Editing a minibinder against a Bacillales tetratricopeptide repeat protein

Target, a tetratricopeptide repeat group 5 domain-containing protein from Bacillales, or possibly one domain of it: MKELTPEHPELEREIIGTVEAGNVLNETQQHEQALIYYDQAWGMLPEPKTDWEIASWIASCHVNAHMDLEQFTLAKPWAEIALQTRGSDINTGPVIDLGIVCMRLEQHDEAFAYLEQAYVYGKERAFQGSPRDVLQYYKEQKAKRERN

Starting binder, 64 residues: MLDEAEAKAVLRGLWPDAESITATLQEPNEWAAVVREASGRKRWFTVWVDDDDPTIIKGLEHSR

Backbone model:
Amino acid sequence: MKELTPEHPELEREIIGTVEAGNVLNETQQHEQALIYYDQAWGMLPEPKTDWEIASWIASCHVNAHMDLEQFTLAKPWAEIALQTRGSDINTGPVIDLGIVCMRLEQHDEAFAYLEQAYVYGKERAFQGSPRDVLQYYKEQKAKRERN
Amino acid sequence: MLDEAEAKAVLRGLWPDAESITATLQEPNEWAAVVREASGRKRWFTVWVDDDDPTIIKGLEHSR
Repeated sequence: MKELTPEHPELEREIIGTVEAGNVLNETQQHEQALIYYDQAWGMLPEPKTDWEIASWIASCHVNAHMDLEQFTLAKPWAEIALQTRGSDINTGPVIDLGIVCMRLEQHDEAFAYLEQAYVYGKERAFQGSPRDVLQYYKEQKAKRERN
Repeated sequence: MLDEAEAKAVLRGLWPDAESITATLQEPNEWAAVVREASGRKRWFTVWVDDDDPTIIKGLEHSR
């Protein structure tokens, strides 16, 4: 994965500022307006957009806003991009996000696979910051599958 | 036994050009940390001693 610095330091700052403006809106429940800013930040990426590690952060922001709007079908492609473009396996956020989206879409085998991947790496620590029902769902699925 | 300097050193190894790294003790051998890149981007981590092997220090990055 590529980084925008050192070749594009001014562009990187503009992208960061745009994402952060969207995050302020998302934190104040203006999710649809936040998405406009995330789309703007995404559009600023040089082609191919998925070559850049920062694309993972922009994609994850789209996921958060779409999940807050309960638009899980729209969130899923962004969560896939976030996973594809993450720079390191220690970034469990995209794995958790995909697991949550699949859980909400009632895609239980896929959800369990992603959530188990995160759990094997970081146990409960990987689920910090996610809704409480996600870890509980994973443990229930794990117990059910071990009995069967 | 995982102190602040050790937790920061793990993250400095992964982010050698970080503008700053801050770490806050959460539990014995577990730190919440923030890496600020020169660009201004903040990245959020948990750093801890492996539950099974006390010679291993692990980290994970959270979504933000």

The site was mostly helical. It ran from the target's Glu12, Ile16, Glu53 and Trp57, past Ile90 to Asp97, to a stretch containing Tyr121, Arg125 and Gln128. The binder met it mainly with its third and fourth strands and nearby loops. All structures and effects on binding were computed, not measured.

Variant 1. Arg43→Asn and His62→Tyr were made together. The binder's Arg43, on strand 3, had formed a salt bridge with the target's Glu53, while loop residue His62 grazed the target's Asn91, Arg125 and Gln128. The short version was likely much worse binding. No reliable bound structure emerged, so neither edit could be blamed from this variant alone.

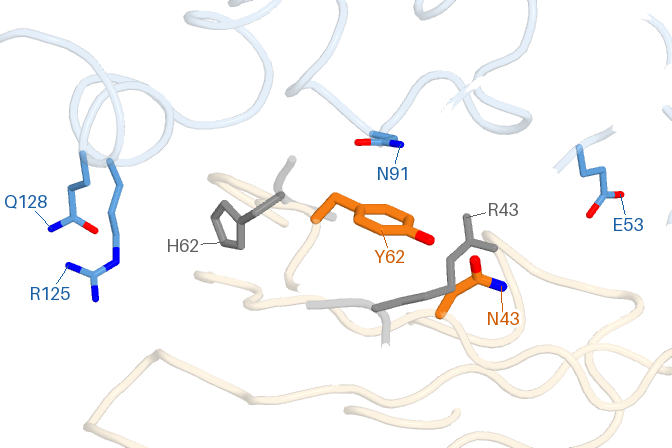
Arg43→Asn and His62→Tyr with the target's Glu53, Asn91, Arg125 and Gln128, showing old side chains in gray, new ones in orange and target residues in blue. Throughout, dashed lines are the polar contacts of just the one model drawn; a bond that most other predictions lack is treated as absent in the text.

Variant 2. Arg43→His altered only the binder's partner for the target's Glu53. Recognition of the target was predicted to deteriorate. Histidine, shorter and mostly uncharged, kept no stable contact, suggesting that this position needed arginine's reach and positive charge.

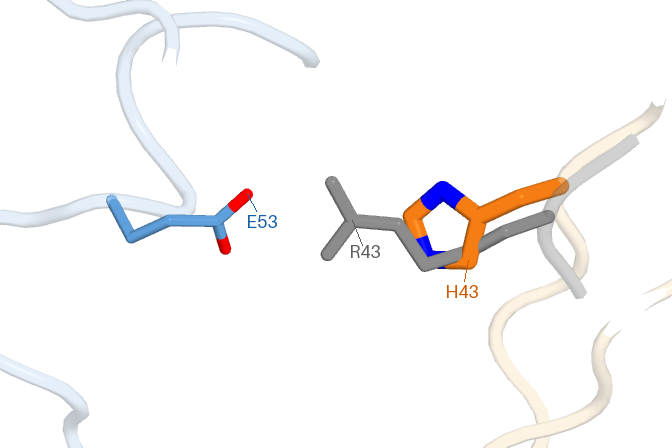
Arg43→His with the target's Glu53.

Variant 3. Glu30→Lys reversed a charge on the binder's strand 2 that had paired with the target's Arg125. The modelled association seemed to deteriorate sharply. Lysine only brushed the target's Arg125 and Gln128, and the binder's Arg41 lost its salt bridge to the target's Glu53. Repulsion from Arg125 probably unsettled the wider interface.

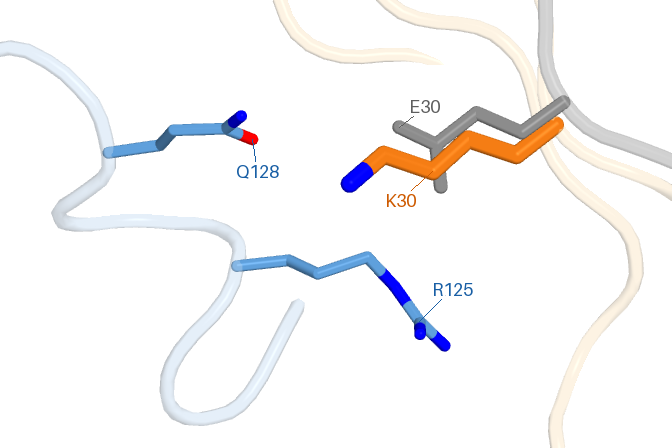
Glu30→Lys with the target's Arg125 and Gln128.

Variant 4. Trp48→Phe was combined with Glu61→Gln. The binder's Trp48, on strand 3, had rested against the target's Gly122 and Arg125. Glu61, on strand 4, had made backbone hydrogen bonds with the target's Ile90 and Thr92. The pair weakened the predicted interaction. The binder shifted, Phe48 moved toward the target's Gln128 and Gly129, and the backbone bonds at position 61 disappeared. So did the binder's Glu30 salt bridge and Lys58's hold on the target's Tyr121. The shift probably caused the loss, but neither edit was isolated here.

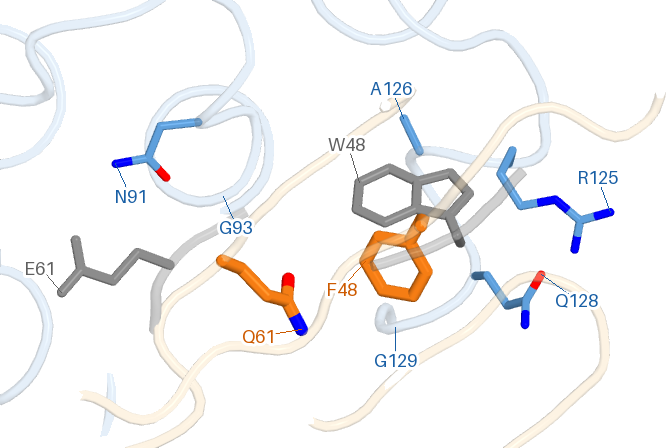
Trp48→Phe and Glu61→Gln near the target's Asn91, Gly93, Arg125 and Gln128, with the old binder laid onto the new pose.

Variant 5. Leu60→Met changed a strand 4 residue that lay against the target's Tyr121, Arg125 and Ala126. The edit produced tighter predicted binding and became the current lead. Methionine kept those neighbors and also reached the target's Thr92, so its longer, flexible nonpolar chain probably filled the space better.

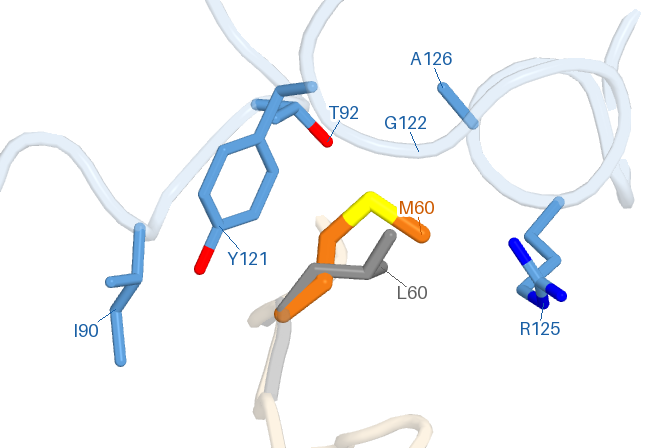
Leu60→Met with the target's Thr92, Tyr121, Arg125 and Ala126.

Variant 6. Trp48→Phe was made alone. In the current lead, the tryptophan touched the target's Tyr121, Gly122 and Arg125. The modelled complex was tighter, and the edit was carried forward. Phenylalanine kept only the target's Gly122 and Arg125, so added contact did not explain the gain, though the smaller ring may have fitted more easily. This pointed to Glu61→Gln as the liability in variant 4, although that variant also lacked Met60.

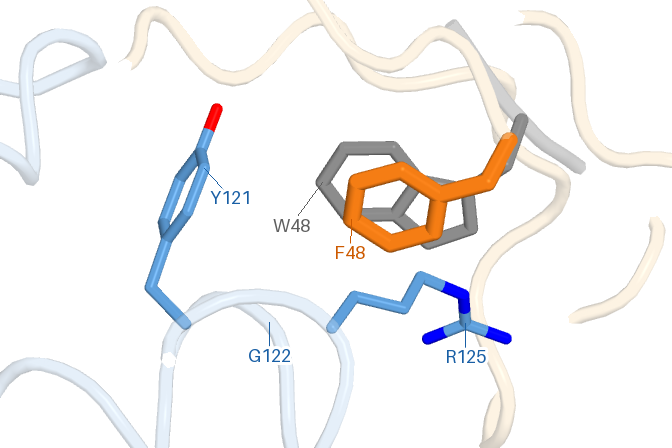
Trp48→Phe with the target's Tyr121, Gly122 and Arg125.

Variant 7. Ser63→Asn enlarged a binder loop residue that sat against the target's Gly93 and hydrogen-bonded to its Asp97. The likely result was no change in binding, and the current lead stayed. Asparagine added hydrogen bonds to the target's Ser60 and Gly93 backbone. Losses elsewhere, including the contact between the binder's Phe48 and the target's Gly122, may have offset them.

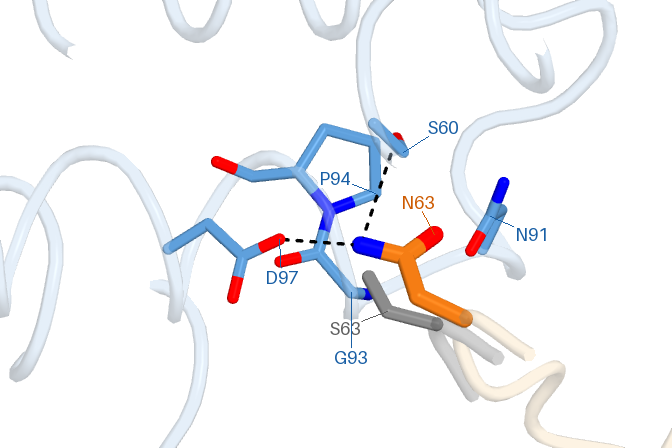
Ser63→Asn with the target's Ser60, Gly93 and Asp97.

Variant 8. Ala9→Arg accompanied Ser63→Asn. Ala9, in the binder's first helix, had no lasting target contact, while Ser63 met the target's Gly93 and Asp97. Recognition was expected to continue unaltered, and neither edit was kept. Asn63 again bonded to the target's Ser60 and Asp97. Arg9 found no partner, which probably explained why it added nothing.

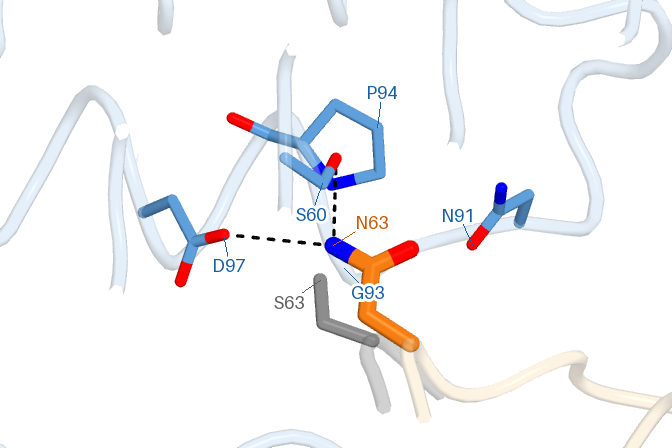
Ser63→Asn with the target's Ser60, Gly93 and Asp97.

Variant 9. Met60→Gln put a polar amide where the binder touched the target's Thr92, Tyr121, Arg125 and Ala126. The computed association seemed to deteriorate. Glutamine hydrogen-bonded to Thr92 but lost touch with Arg125, and several other contacts lapsed. The new bond probably could not repay the cost of burying an amide in a largely nonpolar space.

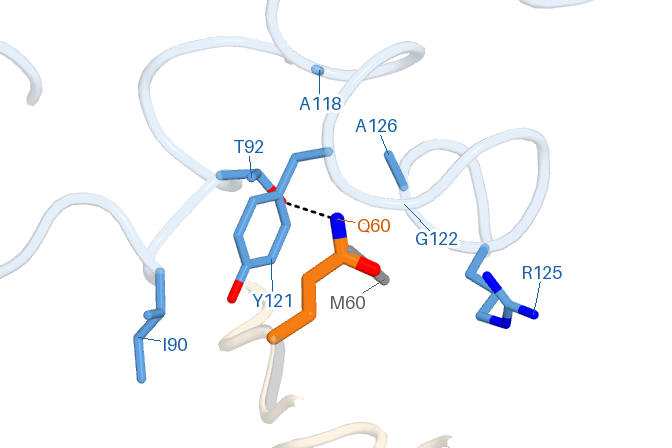
Met60→Gln with the target's Thr92, Tyr121, Arg125 and Ala126.

Variant 10. Gly59→Pro was paired with Ser63→Asn. The binder's Gly59, on strand 4, had made a backbone hydrogen bond to the target's Tyr121, and Ser63 had met the target's Gly93 and Asp97. The pair strengthened the predicted interaction, and both edits entered the current lead. Proline preserved the bond and added contact with the target's Ile90, while Asn63 bonded as in variant 7. Since Ser63→Asn alone had been neutral, proline probably supplied the gain, through nonpolar contact and perhaps a stiffer backbone.

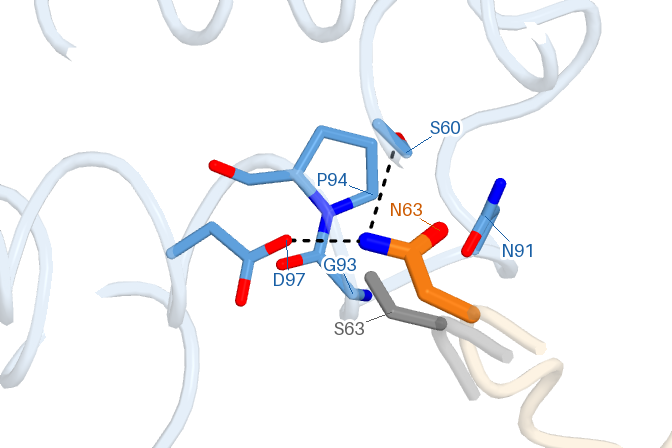
Ser63→Asn with the target's Ser60, Gly93 and Asp97.

Variant 11. Asn63→Tyr replaced the binder's link to the target's Ser60, Gly93 and Asp97. It produced essentially unaltered predicted binding and was not kept. Tyrosine hydrogen-bonded instead to the target's Ser56 and Asn91 and lay against its Trp57 and Pro94, apparently an even trade.

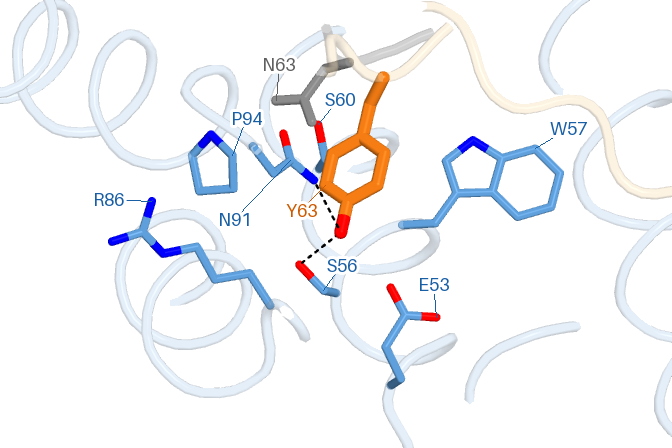
Asn63→Tyr with the target's Ser56, Trp57, Ser60, Asn91 and Pro94.

Variant 12. Trp15→Tyr changed a binder loop residue that only skimmed the target's Ile90. The modelled complex was about as tight, and the current lead stood. Tyrosine made no persistent contact, so the original touch had probably contributed little.

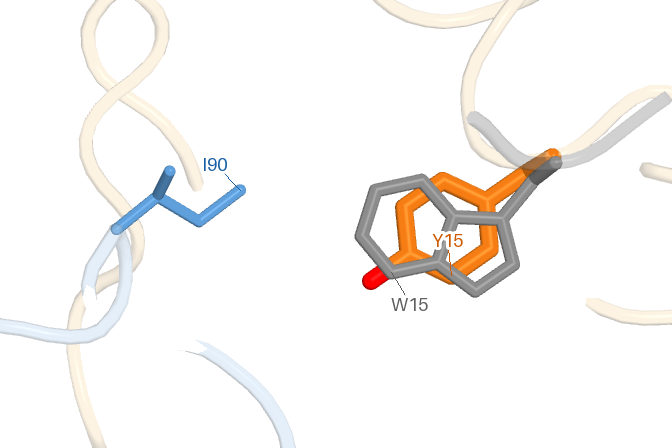
Trp15→Tyr with the target's Ile90.

Variant 13. Glu30→Ala removed the binder's strand 2 salt bridge to the target's Arg125. In short, binding was likely unchanged, and the edit was not adopted. Alanine hardly reached Arg125, but the binder's Glu27 took over the pairing, and its Asp52 paired with the target's Lys123. Set beside variant 3, this suggested that neighbors could cover for a missing negative charge but not for a reversed one.

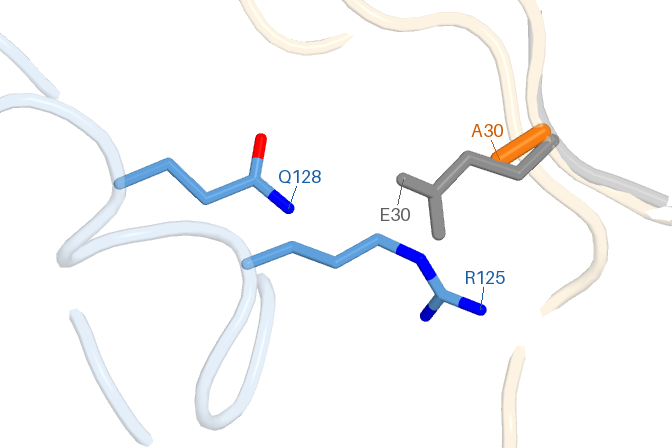
Glu30→Ala with the target's Arg125 and Gln128.

Variant 14. Asp51→Asn neutralized a binder loop residue that also formed a salt bridge with the target's Arg125. Recognition was predicted to stay about the same, and the current lead remained. Asparagine hydrogen-bonded to that arginine, which probably sufficed with the binder's Glu30 still present.

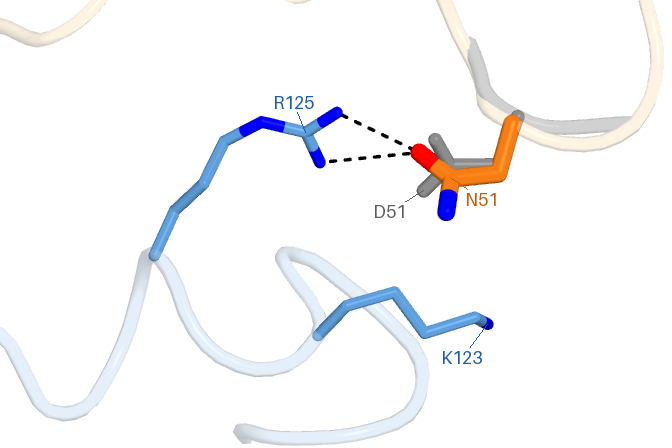
Asp51→Asn with the target's Lys123 and Arg125.

Variant 15. His62→Tyr was made alone, at a binder position now resting against the target's Gln128. The modelled association seemed to hold, and the edit was not kept. Tyrosine merely brushed the target's Asn91. This tolerance, though seen in a later design, implicated Arg43→Asn in variant 1.

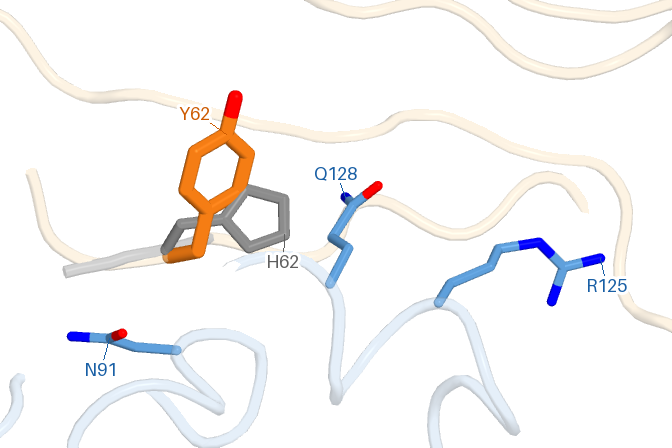
His62→Tyr with the target's Asn91, Arg125 and Gln128.

Variant 16. Phe48→Asp was combined with Asn63→Gln. The binder's Phe48 had covered the target's Gly122 and Arg125, and Asn63 had bonded to the target's Ser60, Gly93 and Asp97. The pair weakened the predicted interaction. Asp48 formed a salt bridge with Arg125 but left Gly122, and the binder's Glu30 lost its own bridge. Gln63 turned toward the target's Ser56, Trp57 and Asn91. Because position 63 had tolerated varied residues, losing the ring was the likelier cause, although the edits were not separated.

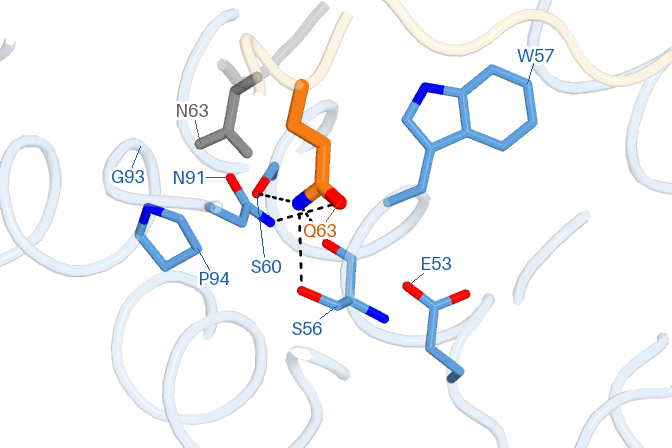
Asn63→Gln with the target's Ser56, Trp57, Ser60 and Asn91.

The best design was variant 10, carrying Trp48→Phe, Gly59→Pro, Leu60→Met and Ser63→Asn. Its interface was modelled with confidence, and its predicted binding was far better than that of the start.

Final sequence: MLDEAEAKAVLRGLWPDAESITATLQEPNEWAAVVREASGRKRWFTVFVDDDDPTIIKPMEHNR

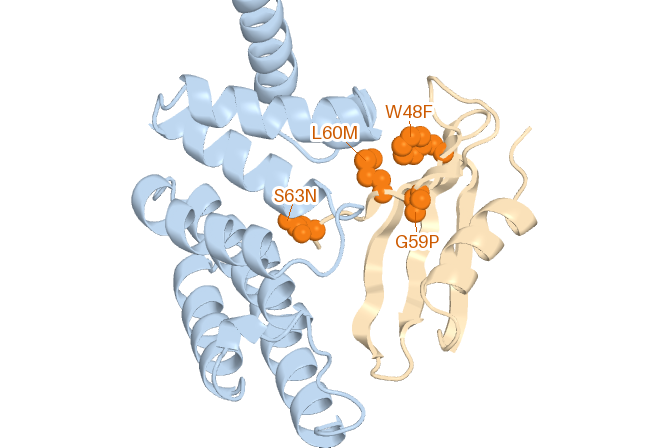
The final complex, with the target in pale blue, the binder in pale orange and side chains that differ from the start as orange spheres.

The predictions favored a close nonpolar fit around the target's Ile90, Thr92 and Tyr121 to Ala126, supplied by the binder's Pro59, Met60 and Phe48. They also favored keeping the binder's Glu61, with its backbone bonds to the target's Ile90 and Thr92, and Arg43 opposite the target's Glu53. The binder's Arg41, which was never edited, also paired with Glu53 and lay against the target's Ile16 and Trp57.

Opposite the target's Arg125, binder positions 30 and 51 suited acidic residues, though either could be neutralized singly. Binder positions 9, 15 and 62 tolerated the edits tried, and position 63 accepted serine, asparagine or tyrosine. The predictions argued against a positive charge at binder position 30, a shorter, uncharged residue at 43, a polar amide at 60 and, less certainly, glutamine at 61 or an acid in place of the ring at 48.